The target is a plasmid stabilization protein from unclassified Planctomycetota, possibly a single domain of it.

Target sequence: MTFYKIVIKPGAERDLKGIDMAVLPRIAGAIDGLASNPRSTNTQKIKGSAEDYRLRVGSYRILYKIYEKEKVVDVFAIKHRREAYR

Starting minibinder sequence: MKYKVEKLSAFRVESDDKEYYILILFLYKETDDGKQYYAFLARFDADGKFEILNAGKKDANGDEIKYSPDDVTDEEKELIKELAELALKKLQ

Predicted structure:
Amino acid sequence: MTFYKIVIKPGAERDLKGIDMAVLPRIAGAIDGLASNPRSTNTQKIKGSAEDYRLRVGSYRILYKIYEKEKVVDVFAIKHRREAYR
Amino acid sequence: MKYKVEKLSAFRVESDDKEYYILILFLYKETDDGKQYYAFLARFDADGKFEILNAGKKDANGDEIKYSPDDVTDEEKELIKELAELALKKLQ
């Protein structure tokens, strides 16, 4: 079983500070899950980017890159779906 | 012990200059009026410095109780610090 290290960018940390504490458990669990399965059925590759992925969690999207050689998942943003389409 | 850990998540934050960690922590405490639920978002580094970035509290019915980082007690801070140290060991 291959596990990925999870790394958070400062931008995603700032996004976490703005998330409703009622939603935060689902977001945290979804990020944890990326360590064992960064390409689940809830994940979509972002059109126009070779490395960017989007994981849907309710009304939020977790945006990340997969660095396969290093086995790192790099979470760079966590956006409400309206913001994620910008 | 008054508090029980419901969920703990910790992640490394990498920036150009340094790395530090975030802790996302969900606790509950049994009271005479039922469970009280706590949520914390905290930042910490390997030197043990930490900052509570956000906090939330709910009663047994799920109703929000006014609670912010400024309302976090010394007892709660000490518990968060303990849990942060444990999480750091697992991340290293």

Nothing here rests on measured binding: every structure and outcome is a prediction.

## Trial 1: Positions 11 and 41

What happens when the starting binder takes F11→N and L41→A together?

Result: Predicted binding is reduced, and the starting design remains the parent. In the binder's first strand, F11 lies against target I6, I8, I31 and D32. Asparagine hydrogen-bonds to D32 and still touches I6 and I8, but loses I31. In the third strand, alanine gives up the leucine's contacts with target L16 and K17. Lost nonpolar packing is a likely cause, though either mutation could be responsible.

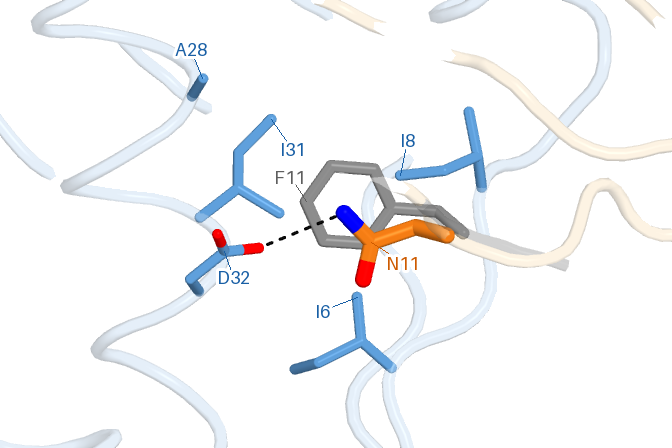
F11→N beside target I6, I8, A28, I31 and D32, with the old side chain gray, the new one orange and target residues blue. Throughout, dashed lines are the polar contacts of just the one model drawn; the text goes by what most predictions agree on, which may be fewer bonds.

## Trial 2: Position 11

How does the binder fare with F11→W?

Result: Predicted binding is improved, and this design becomes the parent. Tryptophan keeps the phenylalanine's packing, extends it to target A28 and adds a hydrogen bond to target D32. The larger ring, with its NH donor, seems well suited to a greasy patch bordered by an acid.

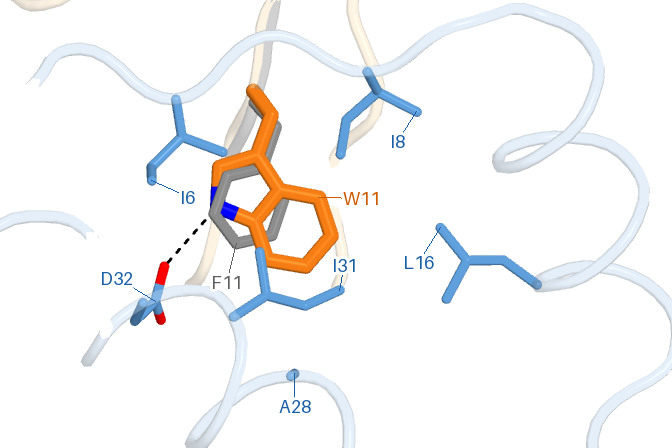
F11→W among target I6, I8, L16, A28, I31 and D32.

## Trial 3: Position 13

What does V13→I do in the binder's first strand?

Result: The design ranks level with the parent, so valine stays. Isoleucine exchanges the valine's contacts with target I8 and P10 for one with target E13, while binder Y20 loses its hold on E13. The extra carbon appears to rearrange the packing without a net gain.

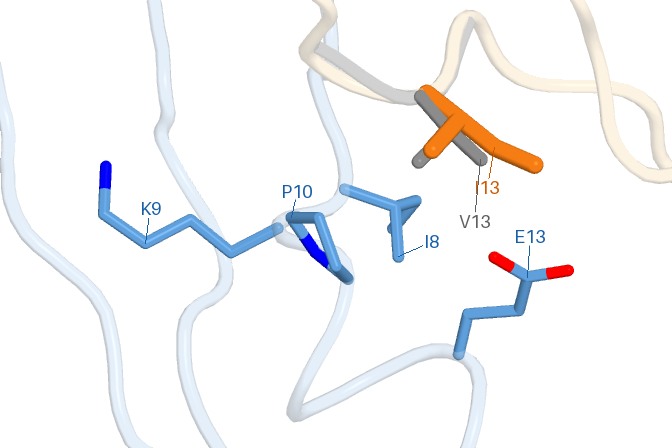
V13→I near target I8, K9, P10 and E13.

## Trial 4: Positions 14 and 53

What follows from pairing E14→D with L53→Q in the binder?

Result: Predicted binding is unchanged, and neither mutation is kept. Aspartate preserves the backbone hydrogen bond to target I8 and gains a salt bridge with target K9, but also sits near the like charge of target D74, which may offset the gain. In the fourth strand, glutamine rests on target K17 as leucine does and adds a hydrogen bond to it.

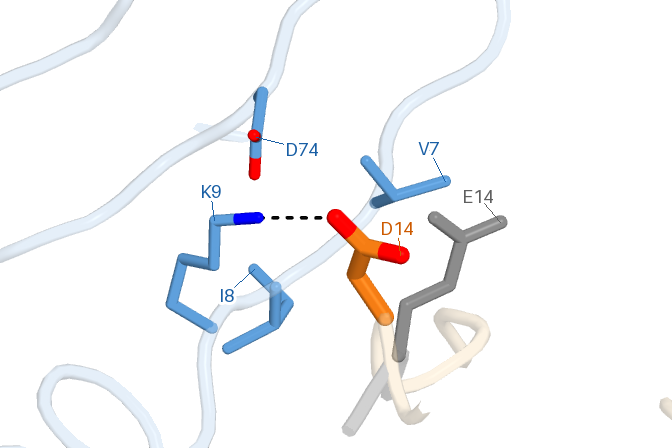
E14→D with target V7, I8, K9 and D74.

## Trial 5: Position 56

How does G56→L in the binder's fourth strand compare with the parent?

Result: The two score about the same, so glycine stays. Leucine packs against target M21, which glycine only grazes, and binder L41 now meets M21 too. Binder R43, however, lies close to the positive target K17. Covering this loop methionine brings no net benefit here.

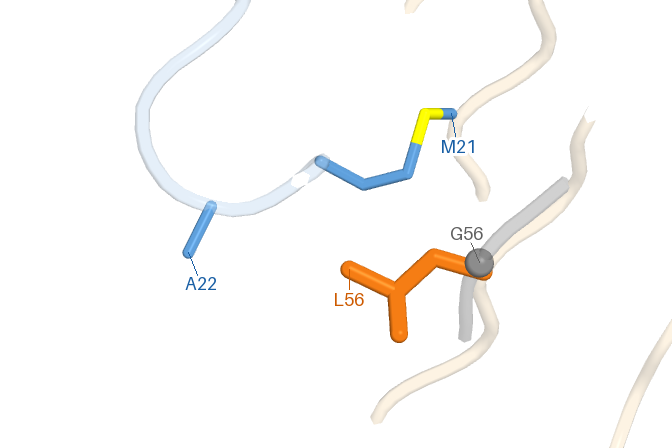
G56→L next to target M21 and A22.

## Trial 6: Position 43

What is the effect of R43→Y in the binder's third strand?

Result: The calculation disfavors it, and it is dropped. Arginine forms a salt bridge with target E13, whereas tyrosine finds no lasting partner. Binder K7 also loses target A28, and binder I22 loses target I8. The cost may come from accommodating a bulky ring and need not reflect the missing charge.

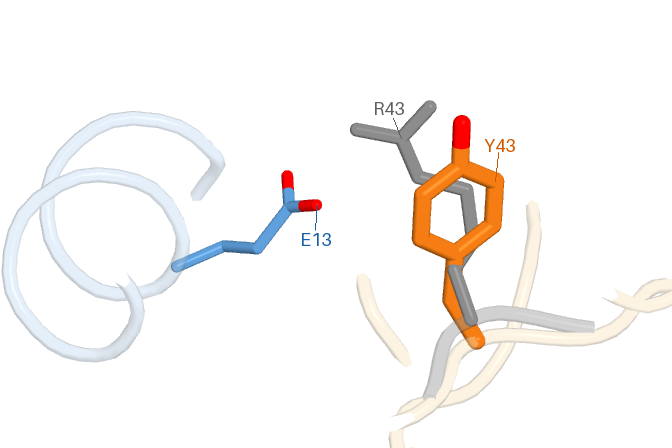
R43→Y and target E13.

## Trial 7: Positions 9 and 55

How do the binder mutations S9→T and A55→S perform together?

Result: The pair scores below the parent and is discarded. Threonine keeps the serine's hydrogen bond to target D32, and position 55 only brushes target M21 before and after. Elsewhere, binder K7 and I22 slip off target A28 and I8, respectively. The mutated residues' own contacts do not explain the decline.

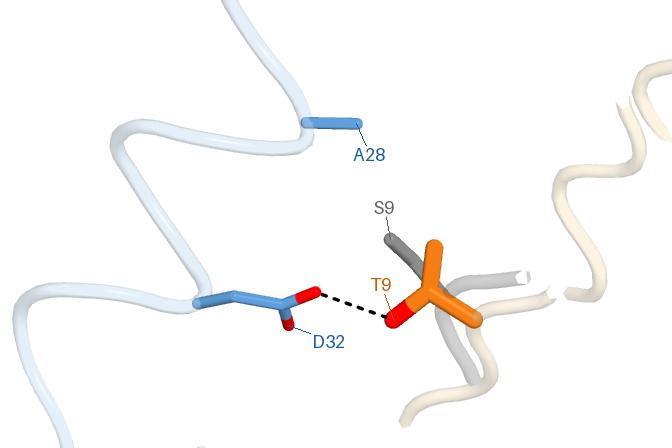
S9→T beside target A28 and D32.

## Trial 8: Lysine at 43

What does the binder mutation R43→K do?

Result: Predicted binding is unchanged, and the parent stands. Lysine keeps the positive charge but hardly reaches target E13. The salt bridge disappears without a penalty, suggesting that it contributes little.

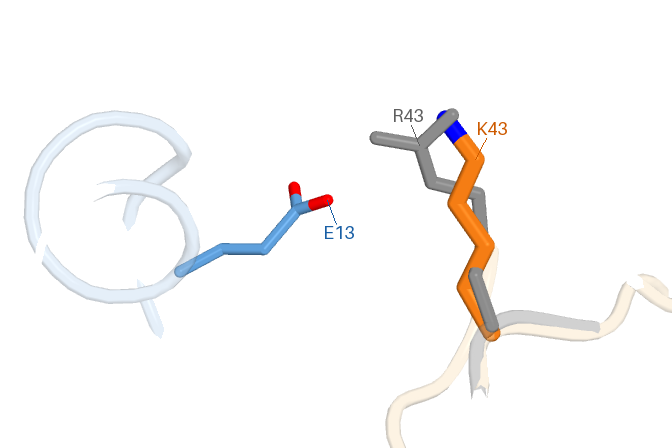
R43→K and target E13.

## Trial 9: Glutamine at 43

And what about R43→Q?

Result: This design also ranks alongside the parent and is not adopted. Neutral glutamine makes only glancing contact with target E13. The binder apparently needs neither the salt bridge nor the charge here, which points to size or shape as the trouble with tyrosine.

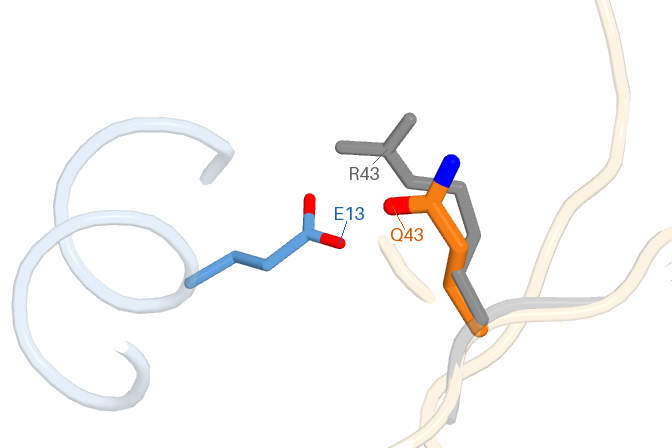
R43→Q and target E13.

## Trial 10: Position 53

What comes of L53→F in the binder's fourth strand?

Result: The calculation has no preference, so leucine stays. Both residues lean on target K17, while binder V13 loses target P10 in the mutant. Leucine, glutamine and phenylalanine all make the K17 contact, so it seems undemanding about side-chain type.

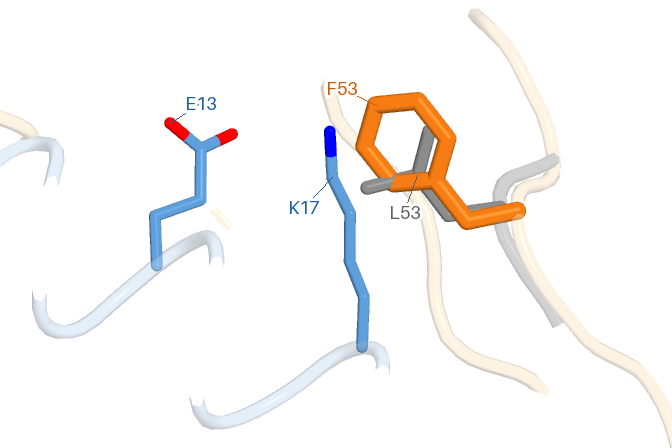
L53→F near target E13 and K17.

## Trial 11: Positions 26 and 41

How does the binder respond to F26→L with L41→E?

Result: Predicted binding holds steady, and neither mutation is carried forward. In the second strand, the smaller leucine keeps target P25 but loses target L24. Glutamate at 41 gives up target L16 and lies against target K17, M21 and L24, without forming a salt bridge. Its contact with L24 may compensate for the missing ring.

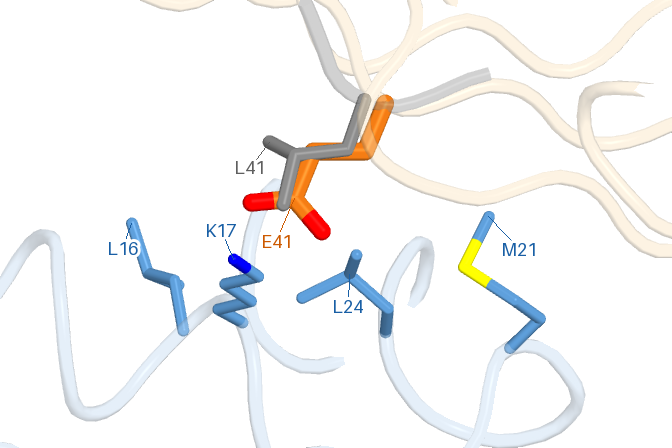
L41→E among target L16, K17, M21 and L24.

## Trial 12: Positions 12 and 24

What happens when the binder carries R12→F and I24→M?

Result: It ranks lower than the parent, and both mutations are dropped. Phenylalanine retains the backbone hydrogen bond to target I8 and adds packing on target V7. In the second strand, methionine keeps the isoleucine's contacts with target L24 and A28 and also reaches target L16. These added contacts leave the decline unexplained. One possibility is that flexible methionine supports the strand less well than β-branched isoleucine.

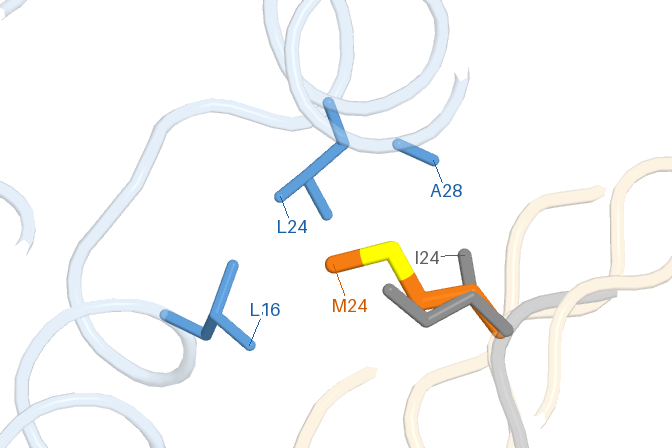
I24→M facing target L16, L24 and A28.

## Trial 13: Position 41

What is the effect of the binder mutation L41→I?

Result: The design scores on a par with the parent, which is retained. Isoleucine touches target L24 in place of L16 and K17, and binder I22 loses target I8 and E13. Position 41 seems able to use either side of this patch.

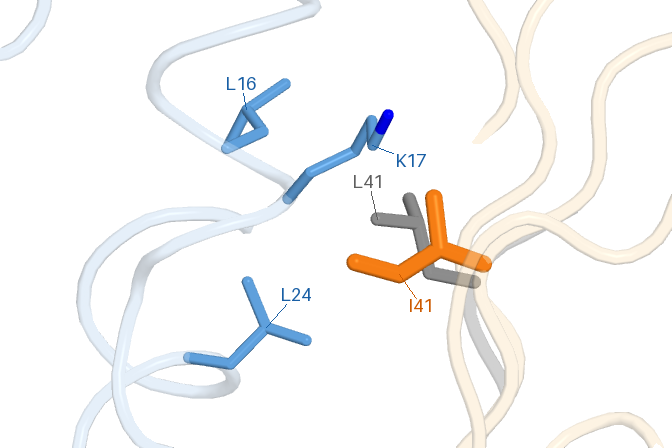
L41→I with target L16, K17 and L24.

## Trial 14: Positions 15 and 24

How do S15→R and I24→Q fare together in the binder?

Result: Predicted binding is reduced, so neither is kept. Arginine reaches from a loop to target P10, where the parent's serine has no stable contact. Glutamine still meets target L24 and A28, but puts a polar amide against nonpolar side chains. That mismatch may be costly, though it is not tested alone. Binder W11, V13 and I22 also lose some packing.

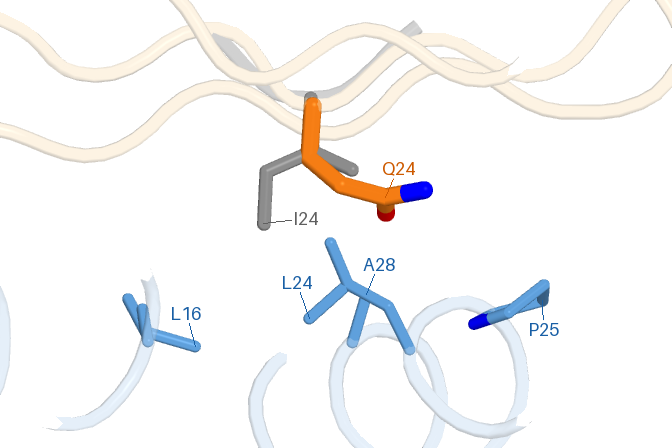
I24→Q facing target L16, L24, P25 and A28.

## Trial 15: Positions 41 and 56

What does combining L41→F with G56→I do for the binder?

Result: Its rank is essentially unchanged, and the parent stays. Phenylalanine covers target L16 and K17 just as leucine does. Isoleucine builds the glycine's faint contact with target M21 into packing, while binder I24 loses target A28. As in trial 5, added bulk at M21 yields no overall gain.

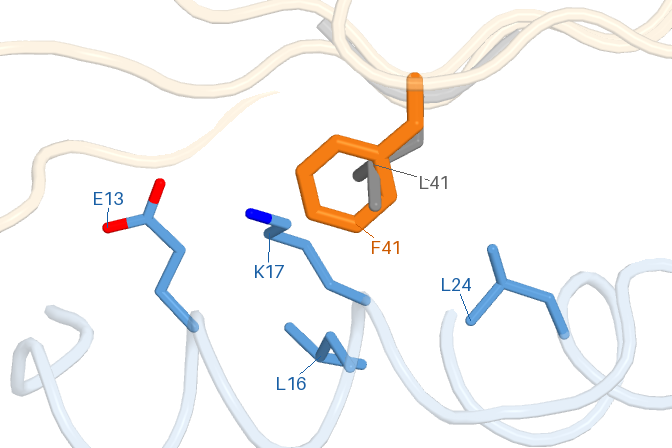
L41→F near target E13, L16, K17 and L24.

## Trial 16: Positions 7 and 43

How does the binder fare with K7→Q and R43→N?

Result: The calculation favors the pair, and this design, which retains W11, becomes the parent. In the first strand, lysine packs on target A28 and forms a salt bridge with target D32. Glutamine instead rests on target P25 and hydrogen-bonds to its backbone. Asparagine replaces the arginine's salt bridge to target E13 with a hydrogen bond. Shorter neutral donors may fit these sites better than long charged chains, but the gain cannot be assigned to either mutation.

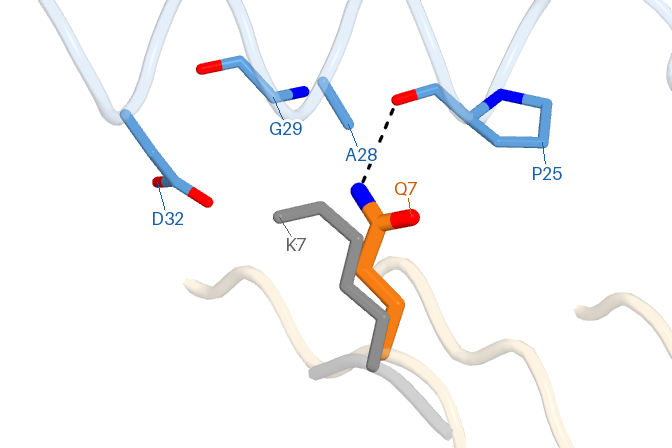
K7→Q along target P25, A28, G29 and D32.

## Trial 17: Positions 12 and 61

What do R12→Q and N61→K do to the new parent?

Result: Predicted binding is unchanged, and both are left behind. Binder Q12 keeps the backbone hydrogen bond to target I8 and adds a hydrogen bond to target K5. Binder position 61, in a loop, has no persistent target contact with either residue. The backbone pairing, shared by every residue tried at 12, may matter more than the side chain.

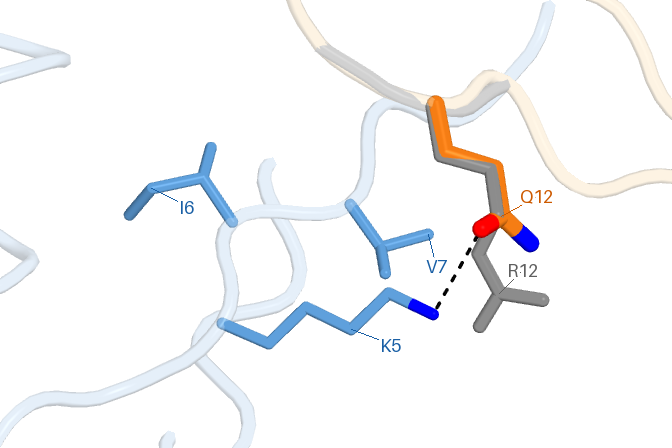
R12→Q beside target K5, I6 and V7.

## Trial 18: Positions 12 and 39

What if the binder's R12→Q is paired with A39→T?

Result: The design scores level with the parent and is not taken forward. Glutamine again bonds to target K5 and the I8 backbone. In the third strand, threonine nestles against target M21, L24 and P25, where alanine only skims M21. Binder F26 loses target L24, so the new packing may partly displace the old.

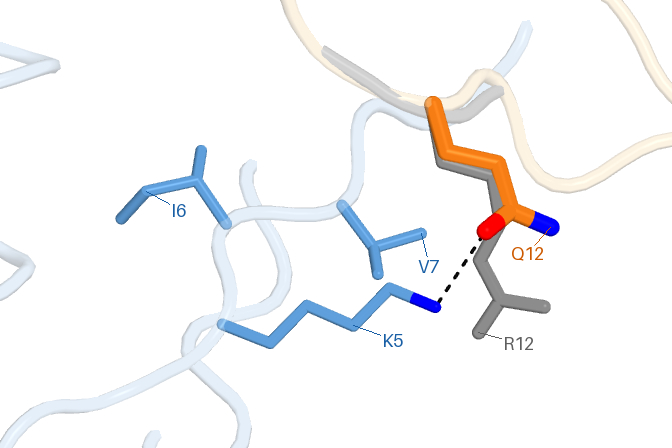
R12→Q with target K5, I6 and V7.

## Trial 19: Positions 7 and 9

What is the outcome of Q7→E with S9→R in the binder?

Result: The design ranks lower, and the parent is kept. Glutamate has no side-chain donor for a backbone carbonyl, and it loses both the hydrogen bond and the packing at target P25. Arginine trades the serine's hydrogen bond to target D32 for a salt bridge and packs on target A28 and D32. Losing P25 or crowding the helix could each account for the decline.

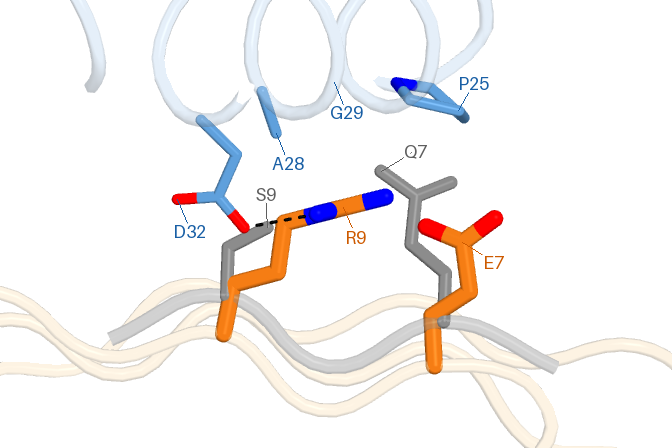
S9→R and Q7→E along target P25, A28, G29 and D32.

## What the predictions favor

The best design comes from trial 16 and carries K7→Q, F11→W and R43→N. It ranks above the starting binder, and its interface is predicted with confidence.

Final sequence: MKYKVEQLSAWRVESDDKEYYILILFLYKETDDGKQYYAFLANFDADGKFEILNAGKKDANGDEIKYSPDDVTDEEKELIKELAELALKKLQ

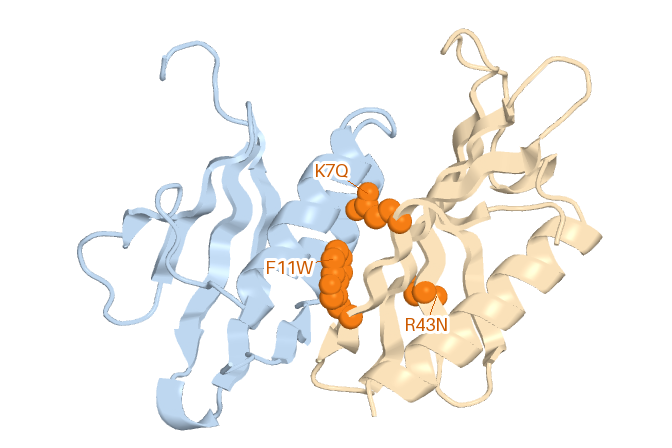
The final complex, with the target pale blue, the binder pale orange and the side chains that differ from the start as orange spheres.

The predictions favor a binder strand that pairs with the target backbone at I8 through positions 12 and 14. The clearest side-chain preference is tryptophan at binder position 11, covering target I6, I8, A28 and I31 and hydrogen-bonding to D32. Nonpolar binder residues I22, I24, F26 and L41 extend the packing across target I8, L16, L24, P25 and A28.

Around this core, the favored design uses neutral hydrogen bonders: binder Q7 to the target P25 backbone, S9 to target D32, Y20 and N43 to target E13, and N54 to the target K17 backbone. Q7 and N43 are supported only as a pair.

Binder positions 41 and 53 tolerate varied medium or large side chains, while new salt bridges and extra packing on target M21 bring no predicted gain. Tyrosine at binder position 43 is disfavored outright. With less certainty, since each is tested alongside another mutation, the predictions also argue against shrinking positions 11 and 41, replacing S9 or I24, and placing an acid at position 7.